The target is prefoldin subunit beta from a Candidatus Aenigmatarchaeota archaeon.

Target sequence: MADESVEQEYLLLQQQLRNILIQKEALKLQIAEIDAALNELSRCEEENVYKLVGNVMIKKKKEEVEKELNEVKEDSQIRINSLESVEKDLIEKIKRIEEKLKSKVS

Starting nanobody (VHH), numbered sequentially along the chain: QVQLVESGGGLVQAGGSLRLSCAASGSISGGLDYGWYRQAPGKQRDFLAVILFSGLTSYADSVKGRFTISRDNAKNTAYLQMNSLKVEDTAVYYCAAFSVENVLTDYWGQGTQVTVSS

The two are predicted to dock like this:
């Protein structure tokens, strides 16, 4: 009874950790794509560029697109910091549960 | 679309307390995680606390033990209880909500000013 409840909590925390890691990876990929775009924009001499929005190419000022990309990057990094905090707390909880489970086996 | 409205900010003496609220409204599909952040003038926006849809919470080291995040799912509202306030806690405080269904979808409030006087 108590062992089954601890094992269920363990599996739930493991699932939550996996979901956190997947979310972090998606945000890191978004940041990498933004960085590549900002790098290309820094080399661009045109005043206007094209932004893809829902399969439509929209002409926009380069400066405006750069500002938008930096805002999304900043927001993504802030969320990653939050997820890293949760990840650390989850890892600590999982470790404590693993110690409980090991002591019962022995 | 989800809209977030923060409330509860204001002027408080050092050592005092404030409770911030973040009410979410609009088309809320699936679950939301909530976070609280702050930004002092000339500084980057800092993470303070997060509460997942599951109820799990986590805090930045700078506010552990002083701040408590909570949520009321029936009201679609998150709270930040701030105790033992210091002058350095003076900032604009932002609520954010994050879609559990779509990790790249986030919503931000307009912010509420908290000023801690010595």
């Amino acid at each position: 009874m108590a062992d089954e409840s601890v094992e269920q909590e363990y599996l739930l925390l493991q699932q939550q950790l996996r979901n956190i890691l997947i979310q972090k990876e998606a945000l890191k990929l978004q940041i990498a794509e933004i960085d590549a775009a900002l790098n290309e924009l820094s080399r661009c001499e045109e005043e206007n560029v094209y932004k893809l929005v829902g399969n439509v190419m929209i002409k926009k000022k380069k400066e405006e697109v750069e500002k938008e990309l930096n805002e999304v990057k900043e927001d993504s990094q802030i969320r990653i910091n939050s997820l890293e905090s949760v990840e650390k707390d989850l890892i600590e909880k999982i470790k404590r549960i693993e110690e409980k489970l090991k002591s019962k086996v022995s | 679309q989800v809209q977030l409205v923060e409330s509860g900010g204001g002027l408080v003496q050092a050592g005092g307390s404030l409770r911030l609220s973040c009410a979410a409204s609009g088309s809320i599909s699936g679950g939301l995680d909530y976070g609280w952040y702050r930004q002092a003038p000339g500084k980057q926006r800092d993470f303070l606390a997060v509460i997942l849809f599951s109820g799990l919470t986590s805090y930045a080291d700078s506010v552990k033990g002083r701040f408590t995040i909570s949520r009321d799912n029936a009201k679609n509202t998150a709270y930040l209880q701030m105790n033992s306030l210091k002058v350095e806690d003076t900032a604009v405080y932002y609520c954010a909500a994050f879609s559990v269904e779509n990790v790249l979808t986030d919503y931000w409030g307009q912010g509420t000013q908290v000023t801690v006087s010595s």

Every structure and outcome here is a computer prediction, and none has been tested in the lab.

## Mutant 1: S54R

S54R, in the nanobody's CDR2, is predicted to weaken binding greatly. The starting serine forms a hydrogen bond with target Q16. With arginine in its place, the model cannot settle on a convincing complex, so there are no new contacts to compare. A long, charged side chain may not fit where a small hydroxyl meets the target. The starting design remains the incumbent, the best so far, on which the next mutant is built.

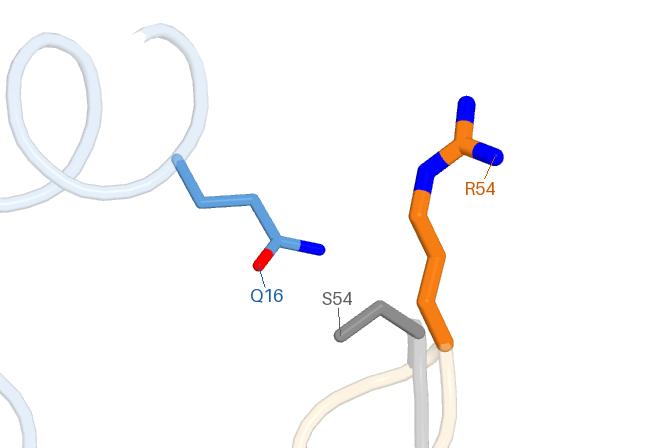
S54R laid onto the starting design's pose near Q16, with the old side chain in gray, the new one in orange and target residues in blue. These views use one predicted model apiece and draw its polar contacts as dashes; the text follows the consensus of the predictions, so the two can differ.

## Mutant 2: F98H

With F98H in CDR3, the modelled interaction gets stronger. Phenylalanine lies against target R79, and histidine keeps that contact. Around it, binder D33 gains a salt bridge to R79, while the backbone of binder V103 loses its hydrogen bond to the same arginine. Histidine still offers a flat ring but is smaller and more polar, which may help R79 sit where it can pair with the aspartate. This mutant becomes the incumbent.

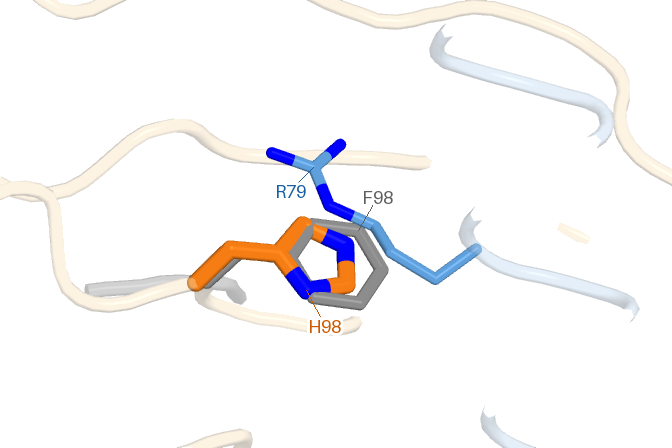
F98H beside target R79.

## Mutant 3: L104F

The CDR3 replacement L104F is predicted to bind more tightly than the incumbent. Both leucine and phenylalanine rest on target A26, L27 and Q30, and the mutant adds a contact between neighboring binder V103 and target L27. Alanine, leucine and the stem of a glutamine make a largely nonpolar patch of helix, which a broad aromatic ring probably covers more fully. L104F is carried forward along with F98H.

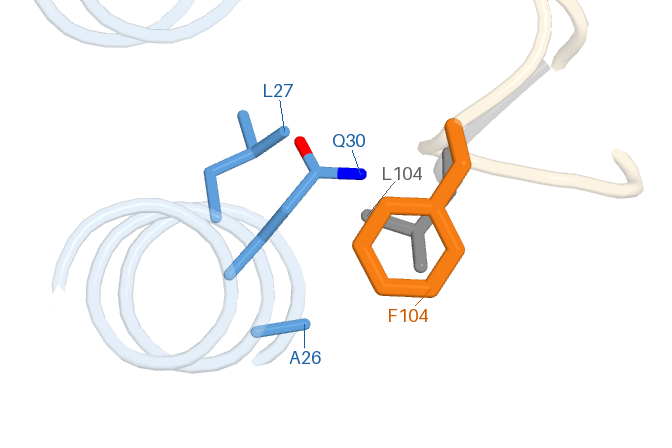
L104F with target A26, L27 and Q30.

## Mutant 4: S58T

S58T, in CDR2, underperforms in silico. The serine touches target S85 and V86 and hydrogen bonds to S85, including its backbone, and to D89. Threonine stays against these residues and keeps the bond to D89, but those to S85 disappear, as does one from the backbone of binder Y59 to S85. A new contact between binder L56 and target K93 does not make up the difference. The extra methyl group seems to disturb a close polar fit against the helix, and serine stays.

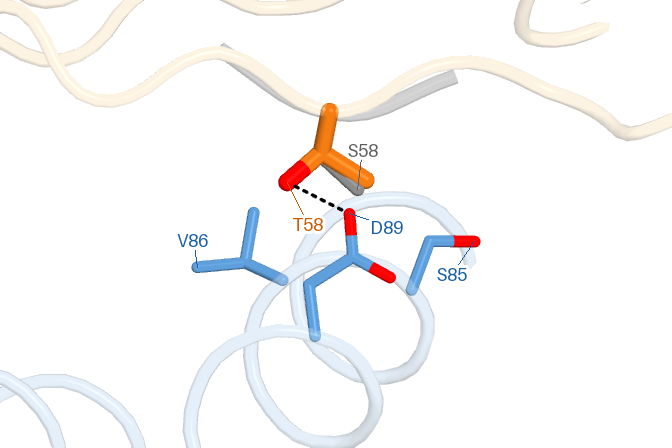
S58T with target S85, V86 and D89.

## Mutant 5: L56I

L56I leaves predicted binding about where it is. In the incumbent, this CDR2 leucine leans on target L90, whereas isoleucine leans on target Q16. The two side chains match in size and are both hydrophobic, so the change in branching appears to trade one contact for another of similar worth. The replacement is not kept.

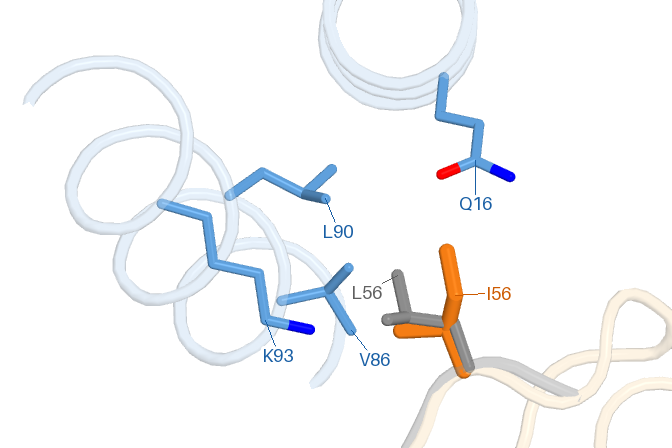
L56I among target Q16, V86, L90 and K93.

## Mutant 6: D33S

D33S, in CDR1, makes the nanobody far less likely to bind, by the model. The aspartate forms a salt bridge with target R79, while the short, uncharged serine makes no lasting contact with the target. Binder framework residue W108 also loses touch with target I78. The charge pair may be helping to hold this side of the interface in place, and the incumbent keeps its aspartate.

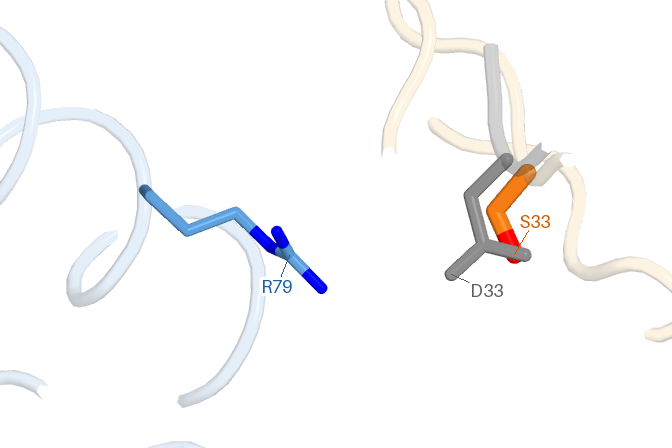
D33S near target R79.

## Mutant 7: D33E

D33E is predicted to weaken binding. Glutamate preserves the salt bridge to target R79, and binder L52 even gains a contact with target V86, so the contacts alone do not explain the decline. One possibility is that the longer, more flexible side chain reaches the arginine with less favorable geometry. The loss is smaller than with serine, consistent with the negative charge being useful, but the incumbent is unchanged.

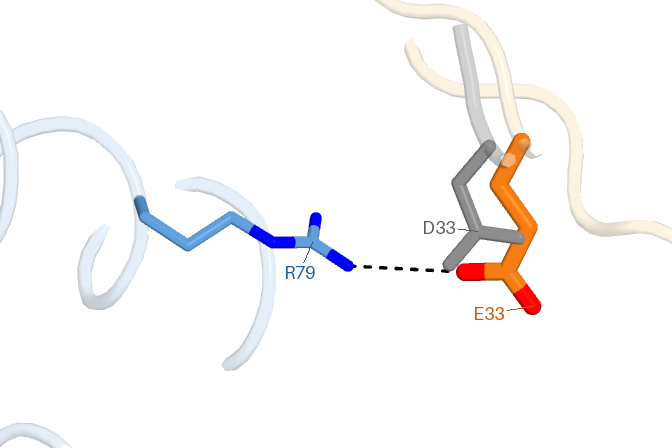
D33E beside target R79.

## Mutant 8: S58K

The modelled interaction gets much weaker with S58K. Serine hydrogen bonds to target S85 and D89, but the lysine mutant has no reliable placement on the target. Although lysine could in principle pair with D89, its length is probably hard to accommodate where the nanobody lies so close to the helix. A nearby opposite charge is not enough to make a replacement work, and S58 is retained.

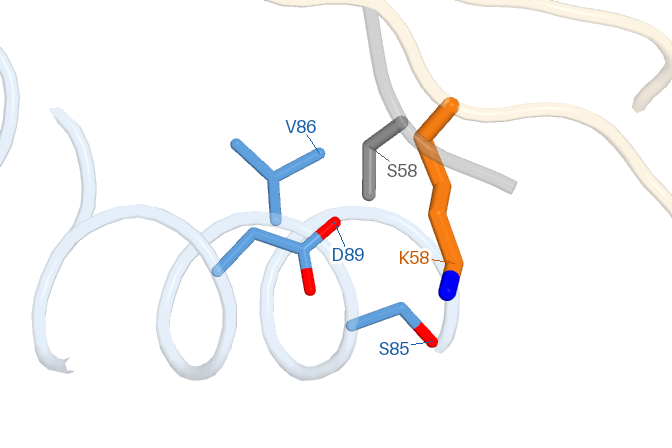
S58K with target S85, V86 and D89.

## Mutant 9: D33Q

D33Q underperforms by a wide margin in silico. In place of the aspartate's salt bridge to target R79, glutamine only grazes target Q23 and R79. Binder D106 picks up a salt bridge to R79 instead, but this does not rescue the mutant, and binder W108 loses its contact with target I78. Glutamine is nearly the shape of glutamate yet costs more, which suggests that on this incumbent position 33 needs negative charge, best presented on a short side chain. D33 stays.

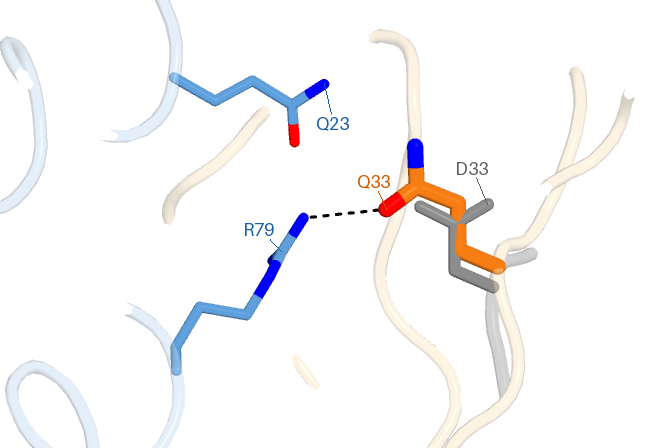
D33Q near target Q23 and R79.

## Mutant 10: S58N

The S58N mutant is predicted to bind far more weakly. Asparagine can both donate and accept hydrogen bonds, yet the model finds no dependable complex in which it takes over the serine's bonds to target S85 and D89. Threonine, lysine and asparagine are all larger than serine and all do worse, with the least damage from the one that keeps a hydroxyl. The likely requirement is a small hydroxyl side chain, which the incumbent retains.

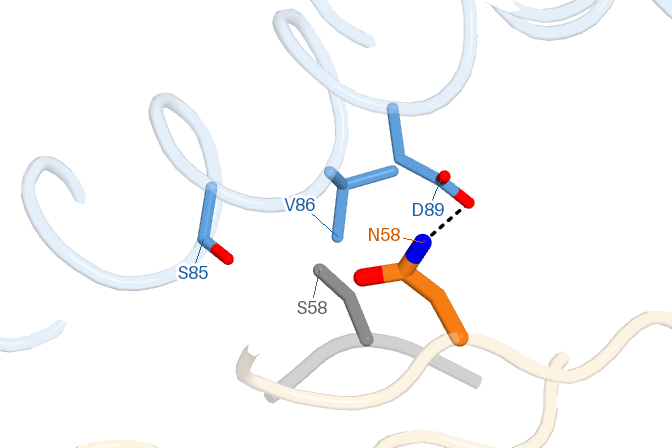
S58N with target S85, V86 and D89.

## Mutant 11: H98L

H98L sharply lowers the likelihood of binding, by the model. Histidine lies against target R79, whereas with leucine the nanobody's position on the target becomes too uncertain to read contacts from. Both phenylalanine and histidine support a complex, so a flat ring may be what suits the arginine here. Leucine has neither a ring nor a polar group, and the replacement is dropped.

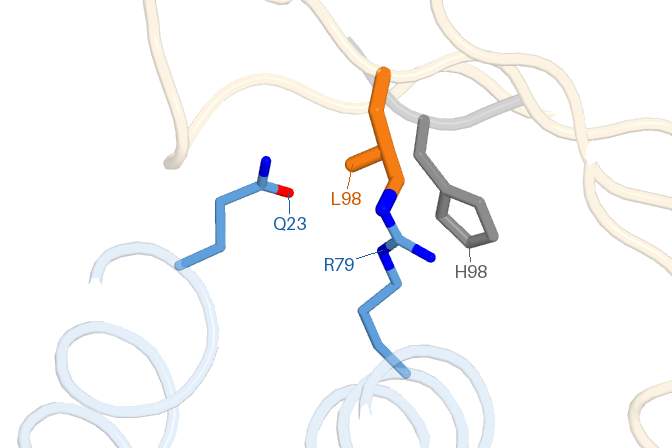
H98L near target Q23 and R79.

## Mutant 12: T57I

T57I, in CDR2, makes no real difference to the modelled interaction. Threonine and isoleucine each just brush target D89, and the only gain is a contact between binder L56 and target Q16. This side chain seems to contribute little to the interface, which would explain why a methyl-for-hydroxyl swap and some added length pass almost unnoticed. The incumbent keeps threonine.

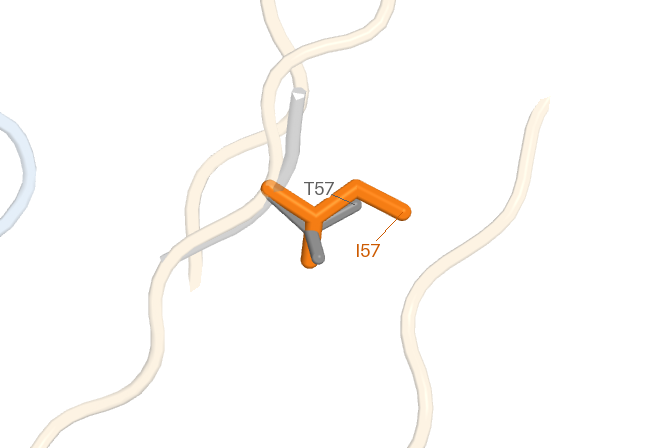
T57I, with no target residue close enough to be drawn.

## Mutant 13: L52D

L52D, also in CDR2, is predicted to weaken binding severely. Leucine makes only light contact with target I20 and V86; aspartate gives up even that and merely skims target Q16. Binder K64 gains a salt bridge to target D89, while binder W108 loses contact with target I78. A charged group facing isoleucine and valine probably pays for shedding water without finding a partner. The replacement is discarded.

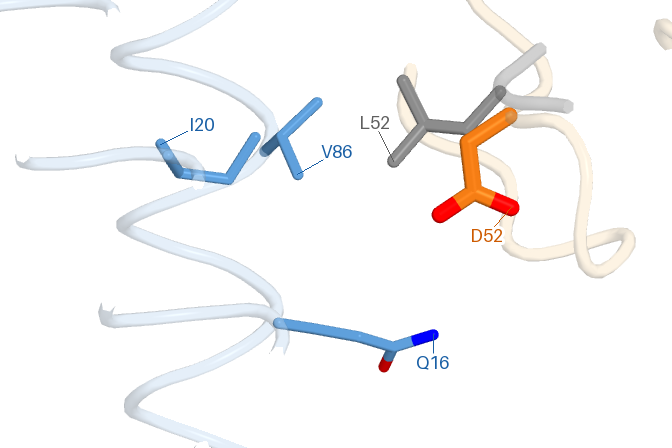
L52D with target Q16, I20 and V86.

## Mutant 14: L52F

L52F outperforms the incumbent in silico. Where leucine only just reaches target I20 and V86, phenylalanine sits firmly against both and against target Q16. The binder's framework also engages more: Y37 gains a contact and a hydrogen bond with target S82, and F47 meets target V86.

There are losses too. Binder D33 gives up its salt bridge to target R79, binder L56 leaves target L90, and binder S58 loses its hydrogen bond to the backbone of target S85. The ring probably fills a nonpolar gap that leucine leaves partly open and aspartate cannot satisfy, and this appears to outweigh the lost contacts. The mutant becomes the incumbent.

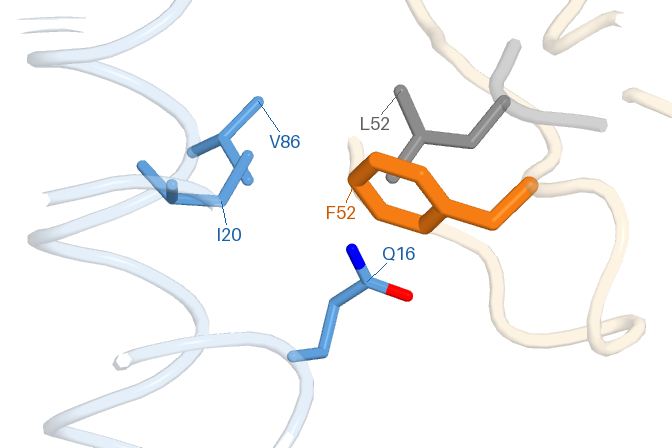
L52F with target Q16, I20 and V86.

## Mutant 15: F104Y

Predicted binding is essentially unchanged by F104Y. Tyrosine covers target A26, L27 and Q30 just as phenylalanine does, and its hydroxyl adds no hydrogen bond to the target. This supports the inference that the aromatic ring supplies the advantage over leucine. Phenylalanine stays.

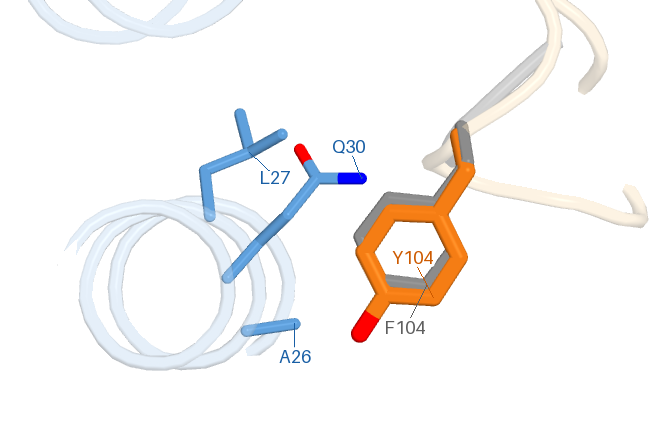
F104Y with target A26, L27 and Q30.

## Mutant 16: T105I

The T105I mutant performs on a par with the incumbent in silico. Neither side chain at this CDR3 position keeps up any contact with the target, even though binder F104 next door is part of the interface. The added hydrophobic surface apparently has nothing to rest on, and the replacement is not adopted.

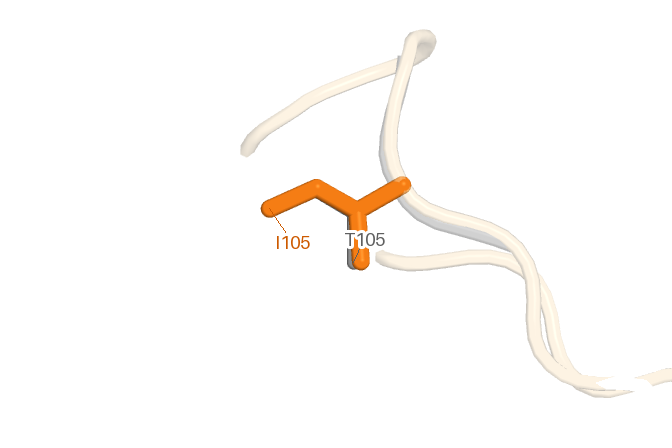
T105I, with no target residue near enough to be shown.

## The final design

The best design overall is L52F+F98H+L104F. It is predicted to bind far more tightly than the starting nanobody, and the model is confident in its interface.

Final sequence: QVQLVESGGGLVQAGGSLRLSCAASGSISGGLDYGWYRQAPGKQRDFLAVIFFSGLTSYADSVKGRFTISRDNAKNTAYLQMNSLKVEDTAVYYCAAHSVENVFTDYWGQGTQVTVSS

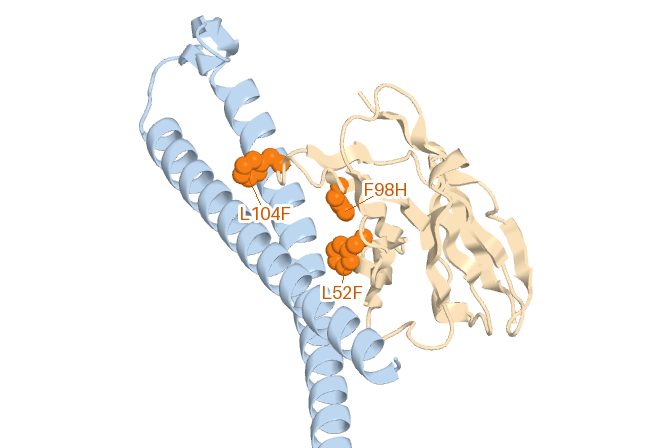
The whole final complex, with the target in pale blue, the binder in pale orange and the side chains that differ from the start as orange spheres.

## What the target wants

The predictions favor aromatic rings at three sites on this helical surface. Binder position 52 does best with phenylalanine spanning target Q16, I20 and V86. Position 104 takes phenylalanine or tyrosine over target A26, L27 and Q30, with binder V103 alongside on target Q23 and L27. Position 98 favors histidine, which in the final design both lies against target R79 and hydrogen bonds to it.

Small residues are favored at binder positions 58 and 54. S58 touches target V86 and hydrogen bonds to D89, and S54 ends up against target L12. Aspartate is the best residue tried at binder position 33, though those comparisons all precede L52F, and its salt bridge is absent from the final model.

The framework carries part of the modelled interface as well, although it is not varied here. Binder Y37 and F47 cover target I78, S82, S85 and V86, while binder D61 pairs with target K88 and binder K64 with target D89 and E92. In CDR2, binder L56 rests on target L12, L13 and Q16, and the backbone of binder T57 hydrogen bonds to target K93.

The predictions argue against aspartate at binder position 52, arginine at 54, side chains larger than serine at 58, leucine at 98 and loss of the negative charge at 33. Isoleucine at 56, 57 or 105 is tolerated but brings no computed gain. Added hydrophobic bulk is favored where it fills out contact with a nonpolar patch of the target.